The target is methionine–tRNA ligase from Planctomycetota, possibly a single domain of it: MAENQENEAGDAAEAETPITFDDFTKVELRTAKVLEVEPHPKADRLWLLKIDGGDEQRQIVAGVRSHYTADELLGKTIVVVWNLQPATIRGVESKGMLLAVQDGEVVRLLGPDGKVSPGCRVG

The starting design is a 66-residue minibinder: GRPYTLAELRRMMEEARRNGDYERAIEIFDQFLEEYGDDYDDAEVNRTFAEFQLDLARIALRRAAQ

Predicted starting complex, target first:
Amino acid sequence: MAENQENEAGDAAEAETPITFDDFTKVELRTAKVLEVEPHPKADRLWLLKIDGGDEQRQIVAGVRSHYTADELLGKTIVVVWNLQPATIRGVESKGMLLAVQDGEVVRLLGPDGKVSPGCRVG
Amino acid sequence: GRPYTLAELRRMMEEARRNGDYERAIEIFDQFLEEYGDDYDDAEVNRTFAEFQLDLARIALRRAAQ
Repeated sequence: MAENQENEAGDAAEAETPITFDDFTKVELRTAKVLEVEPHPKADRLWLLKIDGGDEQRQIVAGVRSHYTADELLGKTIVVVWNLQPATIRGVESKGMLLAVQDGEVVRLLGPDGKVSPGCRVG
Repeated sequence: GRPYTLAELRRMMEEARRNGDYERAIEIFDQFLEEYGDDYDDAEVNRTFAEFQLDLARIALRRAAQ
């Protein structure tokens, strides 16, 4: 059941409007390999991940620290929204956003079903 | 006293989500982390953290699709 549903008329219009295929293709999803994991200096709940997107390495901020240890993340291939405008979260710049699922208290990262290179387009 | 309660931060985030205002949503998330981030044994705080991350993801994906 969608917890974020407040049954608000304003949100209902946006939430119920289908996106076009052109809208979907504007989102650049790619695989990336986690090269390094460091605690966020100002937020206990956040990891800093250095990731290899194939042609470029970046840092992203990820709020999965209560669900994954650094060792579990190291070397993992994840799916990243690559063309997201950078954000600064508790003073640290994040250049992308990983995708995860939440099933109750369980959080799991999205990733490929088998081994793939970093930097593959998802689509 | 205190800047905001969890209920107030939730209402502020709901408004930011309705408006698609990613920068505002990040500001609210930062404020939440500053005031409540160390309360990791508090079930309501933990739930709010998870909800805000989903809200940020929803806003970010919608913005990237625009």

The binder meets the target mainly through its second and third helices. Helix 2 lies against target A87, I89 and R90, the following loop sits by target D44 and R45, and helix 3 reaches from target R45 and G63 to M97, L84 and K26. Nothing here has been measured: all structures and binding effects are computed predictions.

Each mutant is made from, and compared with, the current lead, meaning the best design so far.

## Mutant 1

What does A50→R do in helix 3, where alanine only grazes target Q102? Predicted binding is improved, and this mutant becomes the current lead. R50 packs against target Q102 and E105, with a backbone hydrogen bond to Q102, and binder L54 also settles against Q102. The long, positive side chain probably suits this polar, acidic patch.

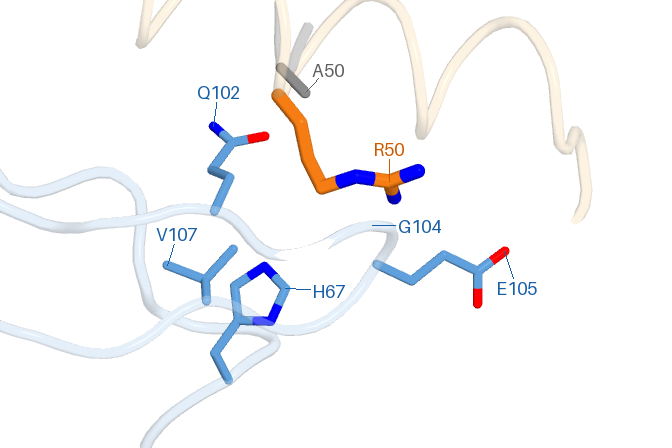
A50→R near target Q102 and E105, with the old side chain gray, the new one orange and target residues blue. Throughout, dashed lines are the polar contacts of just the one model drawn; some don't hold up in repeat predictions, and the text doesn't count them.

## Mutant 2

How does N19→A/L54→R/A57→G fare? Binder N19 has no lasting target contact, L54 rests against Q102, and A57 brushes M97. The combination is predicted to be neutral and is not kept. R54 hydrogen-bonds to Q102, perhaps an even trade for the packing, while contacts at the other two positions stay the same.

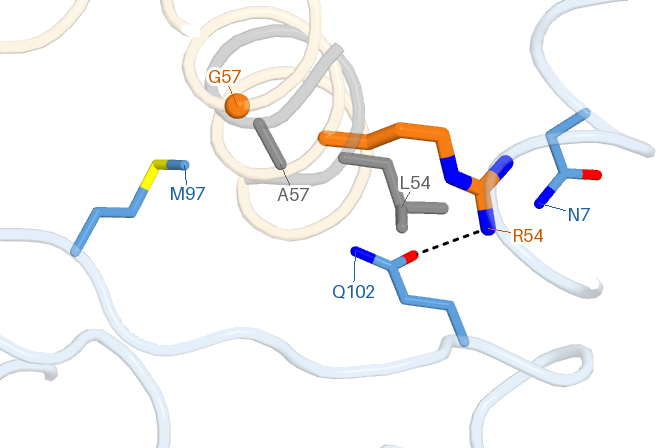
L54→R and A57→G, with target N7, M97 and Q102.

## Mutant 3

What if A57→W replaces the alanine that lightly touches target M97? Predicted affinity falls, so alanine stays. W57 lies against target M97 and L99, but its large ring may be hard to accommodate here. Added contact need not mean a better fit.

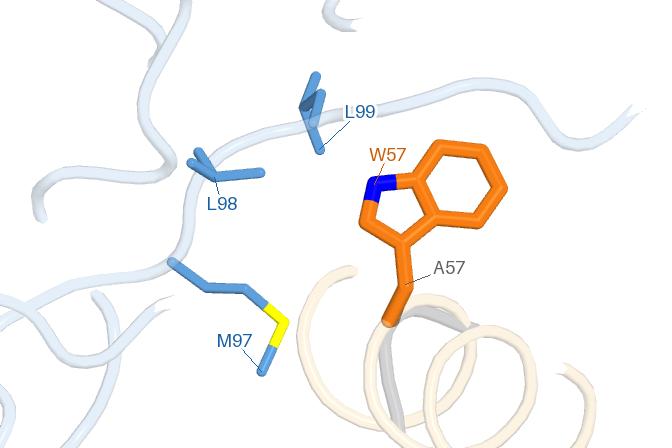
A57→W beside target M97, L98 and L99.

## Mutant 4

What follows from R50→W, given that arginine engages target Q102 and E105? The substitution is predicted to be severely damaging and is dropped. W50 packs against target H67, Q102 and V107, but loses the hydrogen bond and the E105 contact. The binder shifts, parting its Y22 from target L84 and its L54 from Q102. A rigid ring seems to disturb a fit that flexible arginine allows.

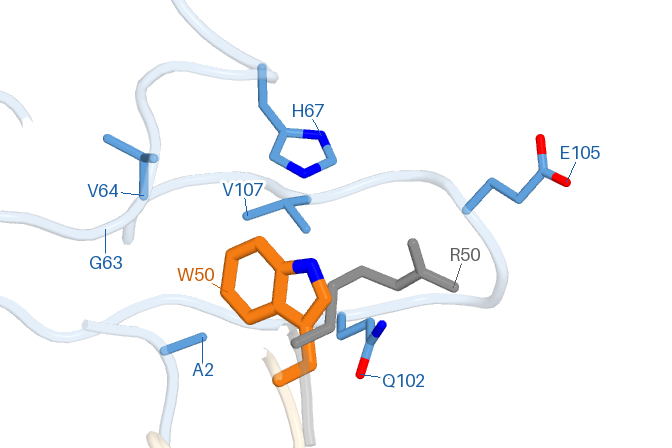
R50→W among target H67, Q102, E105 and V107.

## Mutant 5

Does R62→A matter, where the helix 3 arginine just reaches target E14? Predicted binding is unchanged, and the current lead stands. A62 has no stable target contact, suggesting that the glancing approach to E14 contributes little despite the opposite charges.

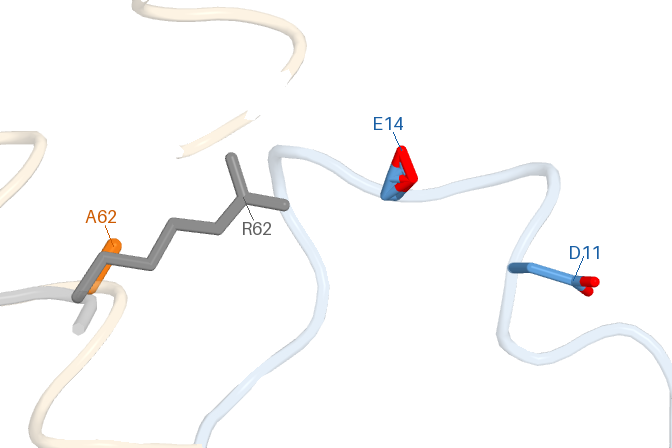
R62→A with target D11 and E14.

## Mutant 6

How does A57→G do alone, at the edge of target M97? It is predicted to be tolerated, but is not adopted. G57 still skims M97, which binder L61 now packs against, while hydrogen bonds from binder E23 to target Q85 and binder Q66 to target K26 disappear. Position 57 apparently accepts either small residue more readily than tryptophan.

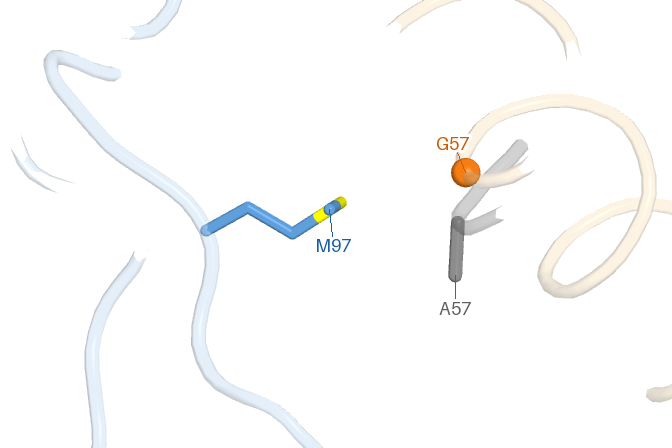
A57→G next to target M97.

## Mutant 7

What happens with R63→Q, late in helix 3, where arginine hydrogen-bonds to target Q85? Predicted affinity rises, making this the current lead. Q63 keeps that bond and adds packing against target L84. Binder A64 gains a backbone hydrogen bond to target N83, while binder Q66 loses its bond to K26. The shorter, uncharged side chain may let the helix end sit more snugly.

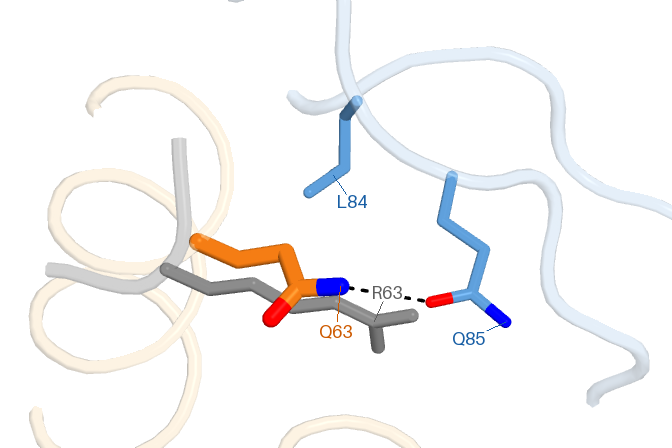
R63→Q beside target L84 and Q85.

## Mutant 8

What is the effect of R58→L, at a helix 3 position with no persistent target contact? The mutant ranks lower and is set aside. L58 finds no partner either, yet binder D39 loses a backbone hydrogen bond to target R45, and binder L54 leaves Q102. The contacts at position 58 do not explain this result.

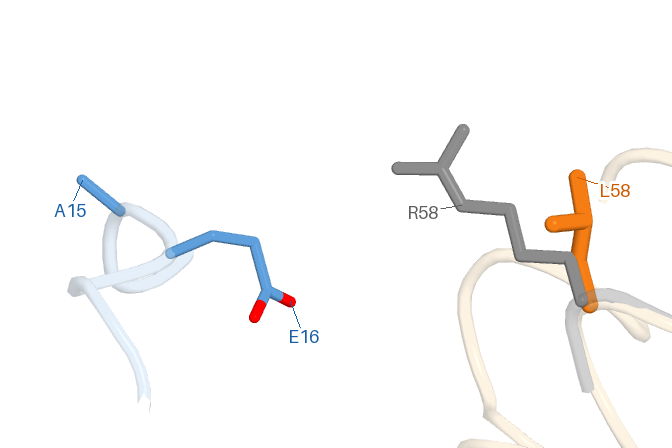
R58→L with target A15 and E16.

## Mutant 9

What comes of L33→M/Q53→A/A65→S? Binder L33 lies against target R90, Q53 packs against G63 and hydrogen-bonds to its backbone, and A65 grazes D23, K26 and V27. Predicted binding is greatly reduced, and all three are discarded.

M33 reaches both R45 and R90, S65 touches as lightly as before, and A53 loses G63. Also gone are the hydrogen bonds from binder D39 and Q63 to target R45 and Q85, and binder L54's packing against Q102. Losing the hold on G63 is a plausible cause, but no substitution is tested alone.

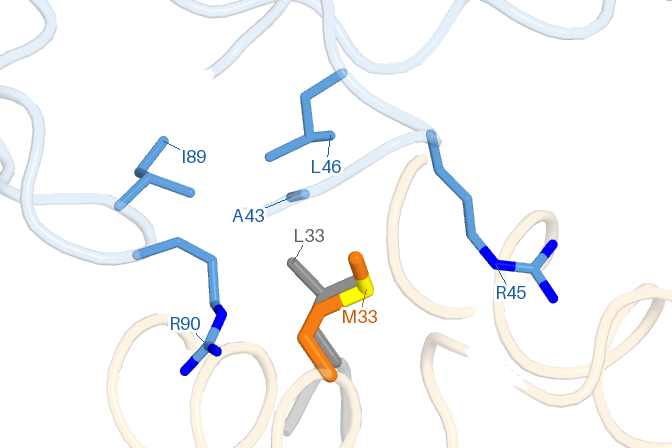
L33→M near target R45, L46, I89 and R90.

## Mutant 10

How does D30→Q play out in helix 2, where aspartate rests against target R90 and hydrogen-bonds to its backbone? It is predicted to be deleterious, so aspartate remains. Q30 keeps the bond but packs against I89 instead. Binder E34 also stops packing against R90, although binder R17 gains a salt bridge to target E14. A short, acidic side chain probably suits the positive R90 better.

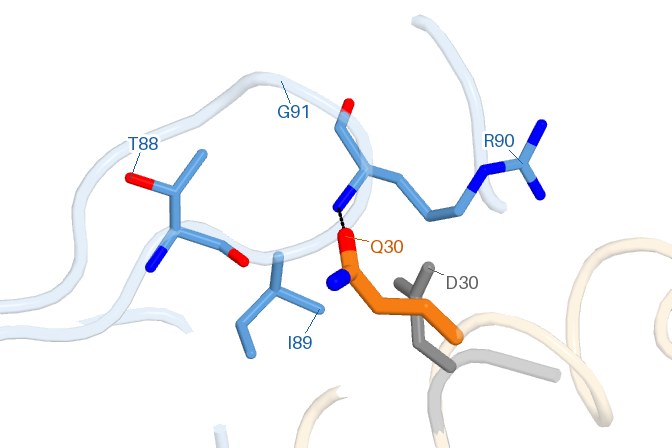
D30→Q beside target I89 and R90.

## Mutant 11

What does D39→S change in the loop, where aspartate has a backbone hydrogen bond to target R45? The mutant ranks about level with the current lead, which stays. S39 only brushes R45, so this bond seems dispensable, perhaps because other binder residues also hold R45.

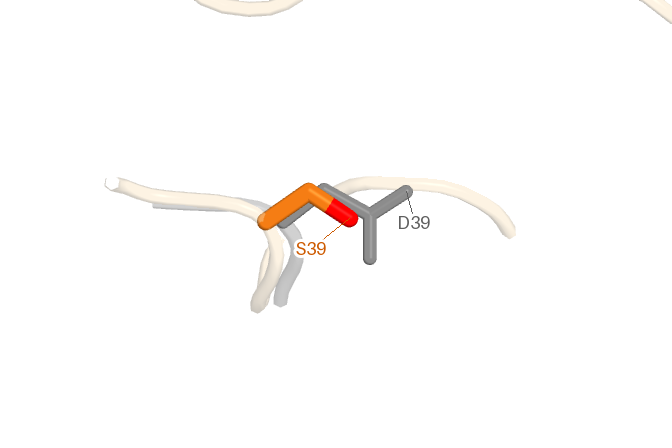
D39→S, with no target residue close enough to be drawn.

## Mutant 12

What about L61→A, where the helix 3 leucine lightly touches target V27, L29 and V81? Predicted affinity falls sharply, and leucine is retained. A61 makes no lasting contact, and binder A64 loses its bond to target N83, though binder D30 gains a salt bridge to R90. Leucine may cover this hydrophobic patch and steady the helix end more than its light contacts suggest.

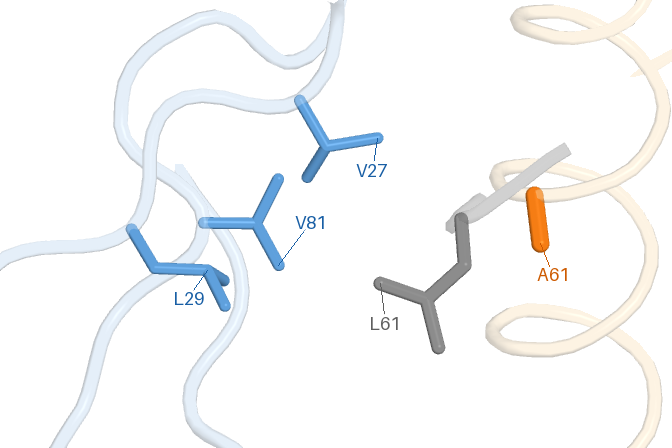
L61→A facing target V27, L29 and V81.

## Mutant 13

Where does A64→W rank, given that alanine sits against target V27 with a backbone hydrogen bond to N83? It ranks lower and is not kept. W64 spreads over target K26, V27, N83 and L84, and its backbone bond moves to K26. Binder Q63 loses its bond to Q85, while binder D30 gains a salt bridge to R90. The bulk probably unsettles an arrangement that suits alanine.

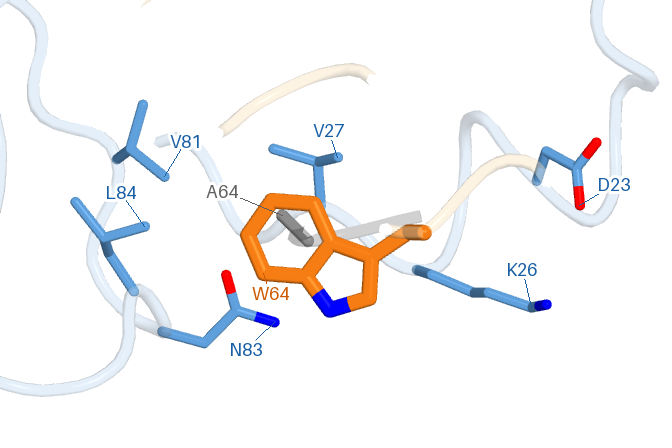
A64→W near target K26, V27, N83 and L84, with the old binder laid onto the new pose.

## Mutant 14

What results from P3→E/Y22→W/Q53→N? Binder P3 has no regular target contact, Y22 in helix 2 leans on L84, and Q53 packs against G63 and bonds to its backbone. The set is predicted to be advantageous and becomes the current lead.

W22 covers target L84, Q85, A87 and M97 and hydrogen-bonds to the Q85 backbone. E3 stays free, and N53 merely grazes G63. Binder L61 and A64 gain packing against V81 and N83 respectively, while R50 and L54 lose theirs against Q102, and Q63 loses its bond to Q85. The broad tryptophan ring may outweigh these losses, but its share cannot be separated from the other substitutions.

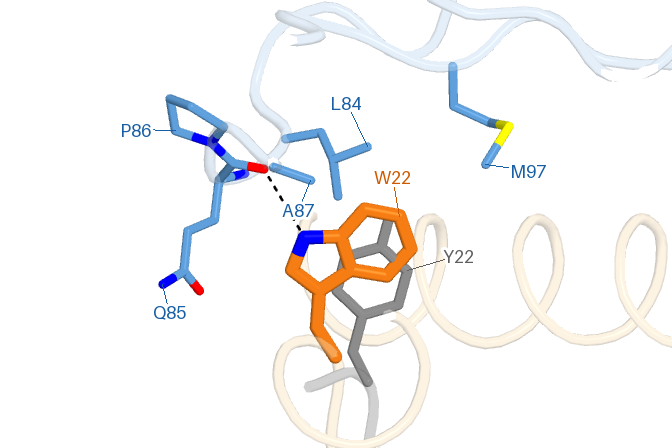
Y22→W among target L84, Q85, A87 and M97.

## Mutant 15

How does the interface respond to L56→W, where the helix 3 leucine skims target M97? The substitution is predicted to be strongly deleterious and is rejected. W56 packs against target I89, and binder R50, N53 and A57 gain contacts with Q102, G63 and M97 respectively. However, binder W22 loses its M97 packing, and both W22 and E23 lose their bonds to Q85. The two tryptophans may compete for space.

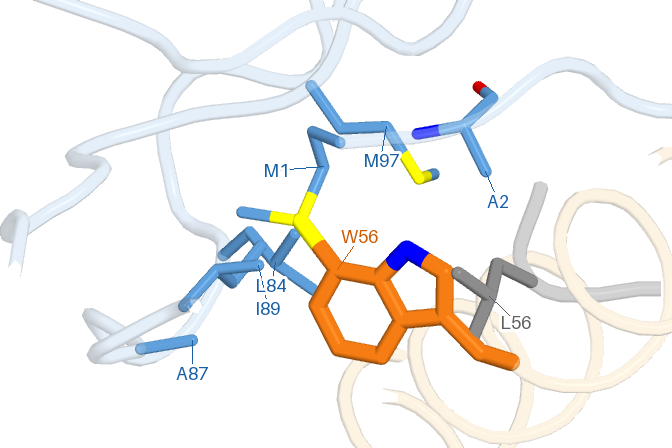
L56→W near target L84, A87, I89 and M97.

## Mutant 16

Does I26→V make a difference in helix 2, where isoleucine lies across target A87 and I89? It is predicted to be neutral, leaving the current lead in place. V26 keeps A87 but no longer reaches I89, so a slightly smaller hydrophobic side chain appears sufficient.

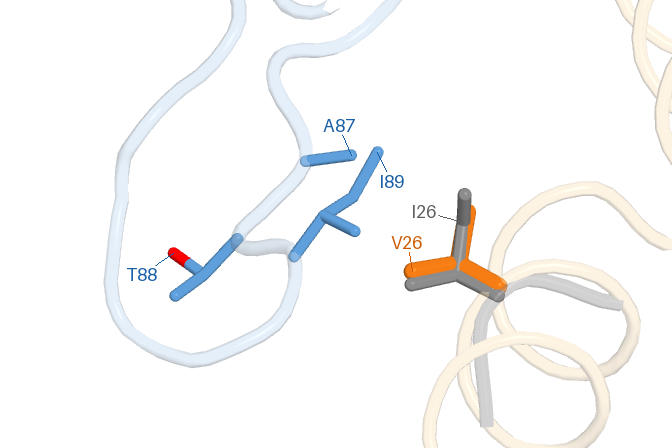
I26→V beside target A87, T88 and I89.

## What this target wants

The best design overall carries P3→E/Y22→W/A50→R/Q53→N/R63→Q, ranks far higher than the start and has a confidently predicted interface.

Its sequence is: GREYTLAELRRMMEEARRNGDWERAIEIFDQFLEEYGDDYDDAEVNRTFREFNLDLARIALRQAAQ

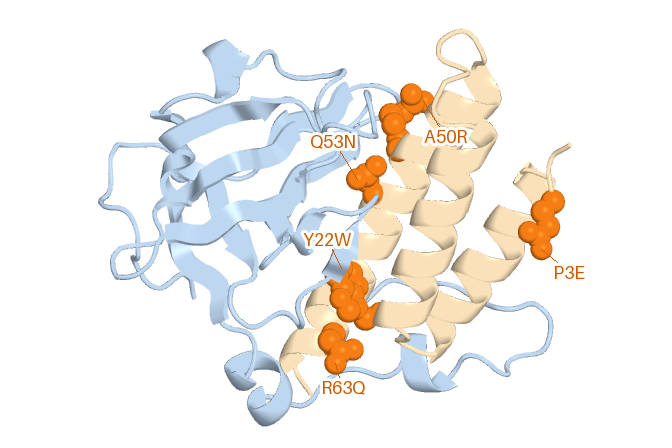
The final complex, with the target pale blue, the binder pale orange and side chains that differ from the start as orange spheres.

The predictions favor arginine at binder position 50 beside target Q102 and E105, aspartate at 30 against R90, leucine at 61 near V81, and glutamine at 63 against L84. They also favor the design with tryptophan at 22 and asparagine at 53, though only as part of a combination. Binder F29 and F49 supply aromatic packing around target L46, and binder Y40 and N46 engage R45, but these four positions are untested.

There is some latitude at binder positions 26, 39 and 62, while 57 and 64 appear best kept small. The predictions argue against tryptophan at 50, 56, 57 or 64, trimming L61 to alanine, and exchanging D30 for glutamine or R58 for leucine. A larger side chain seems worthwhile only where it fits without upsetting the important contacts around it.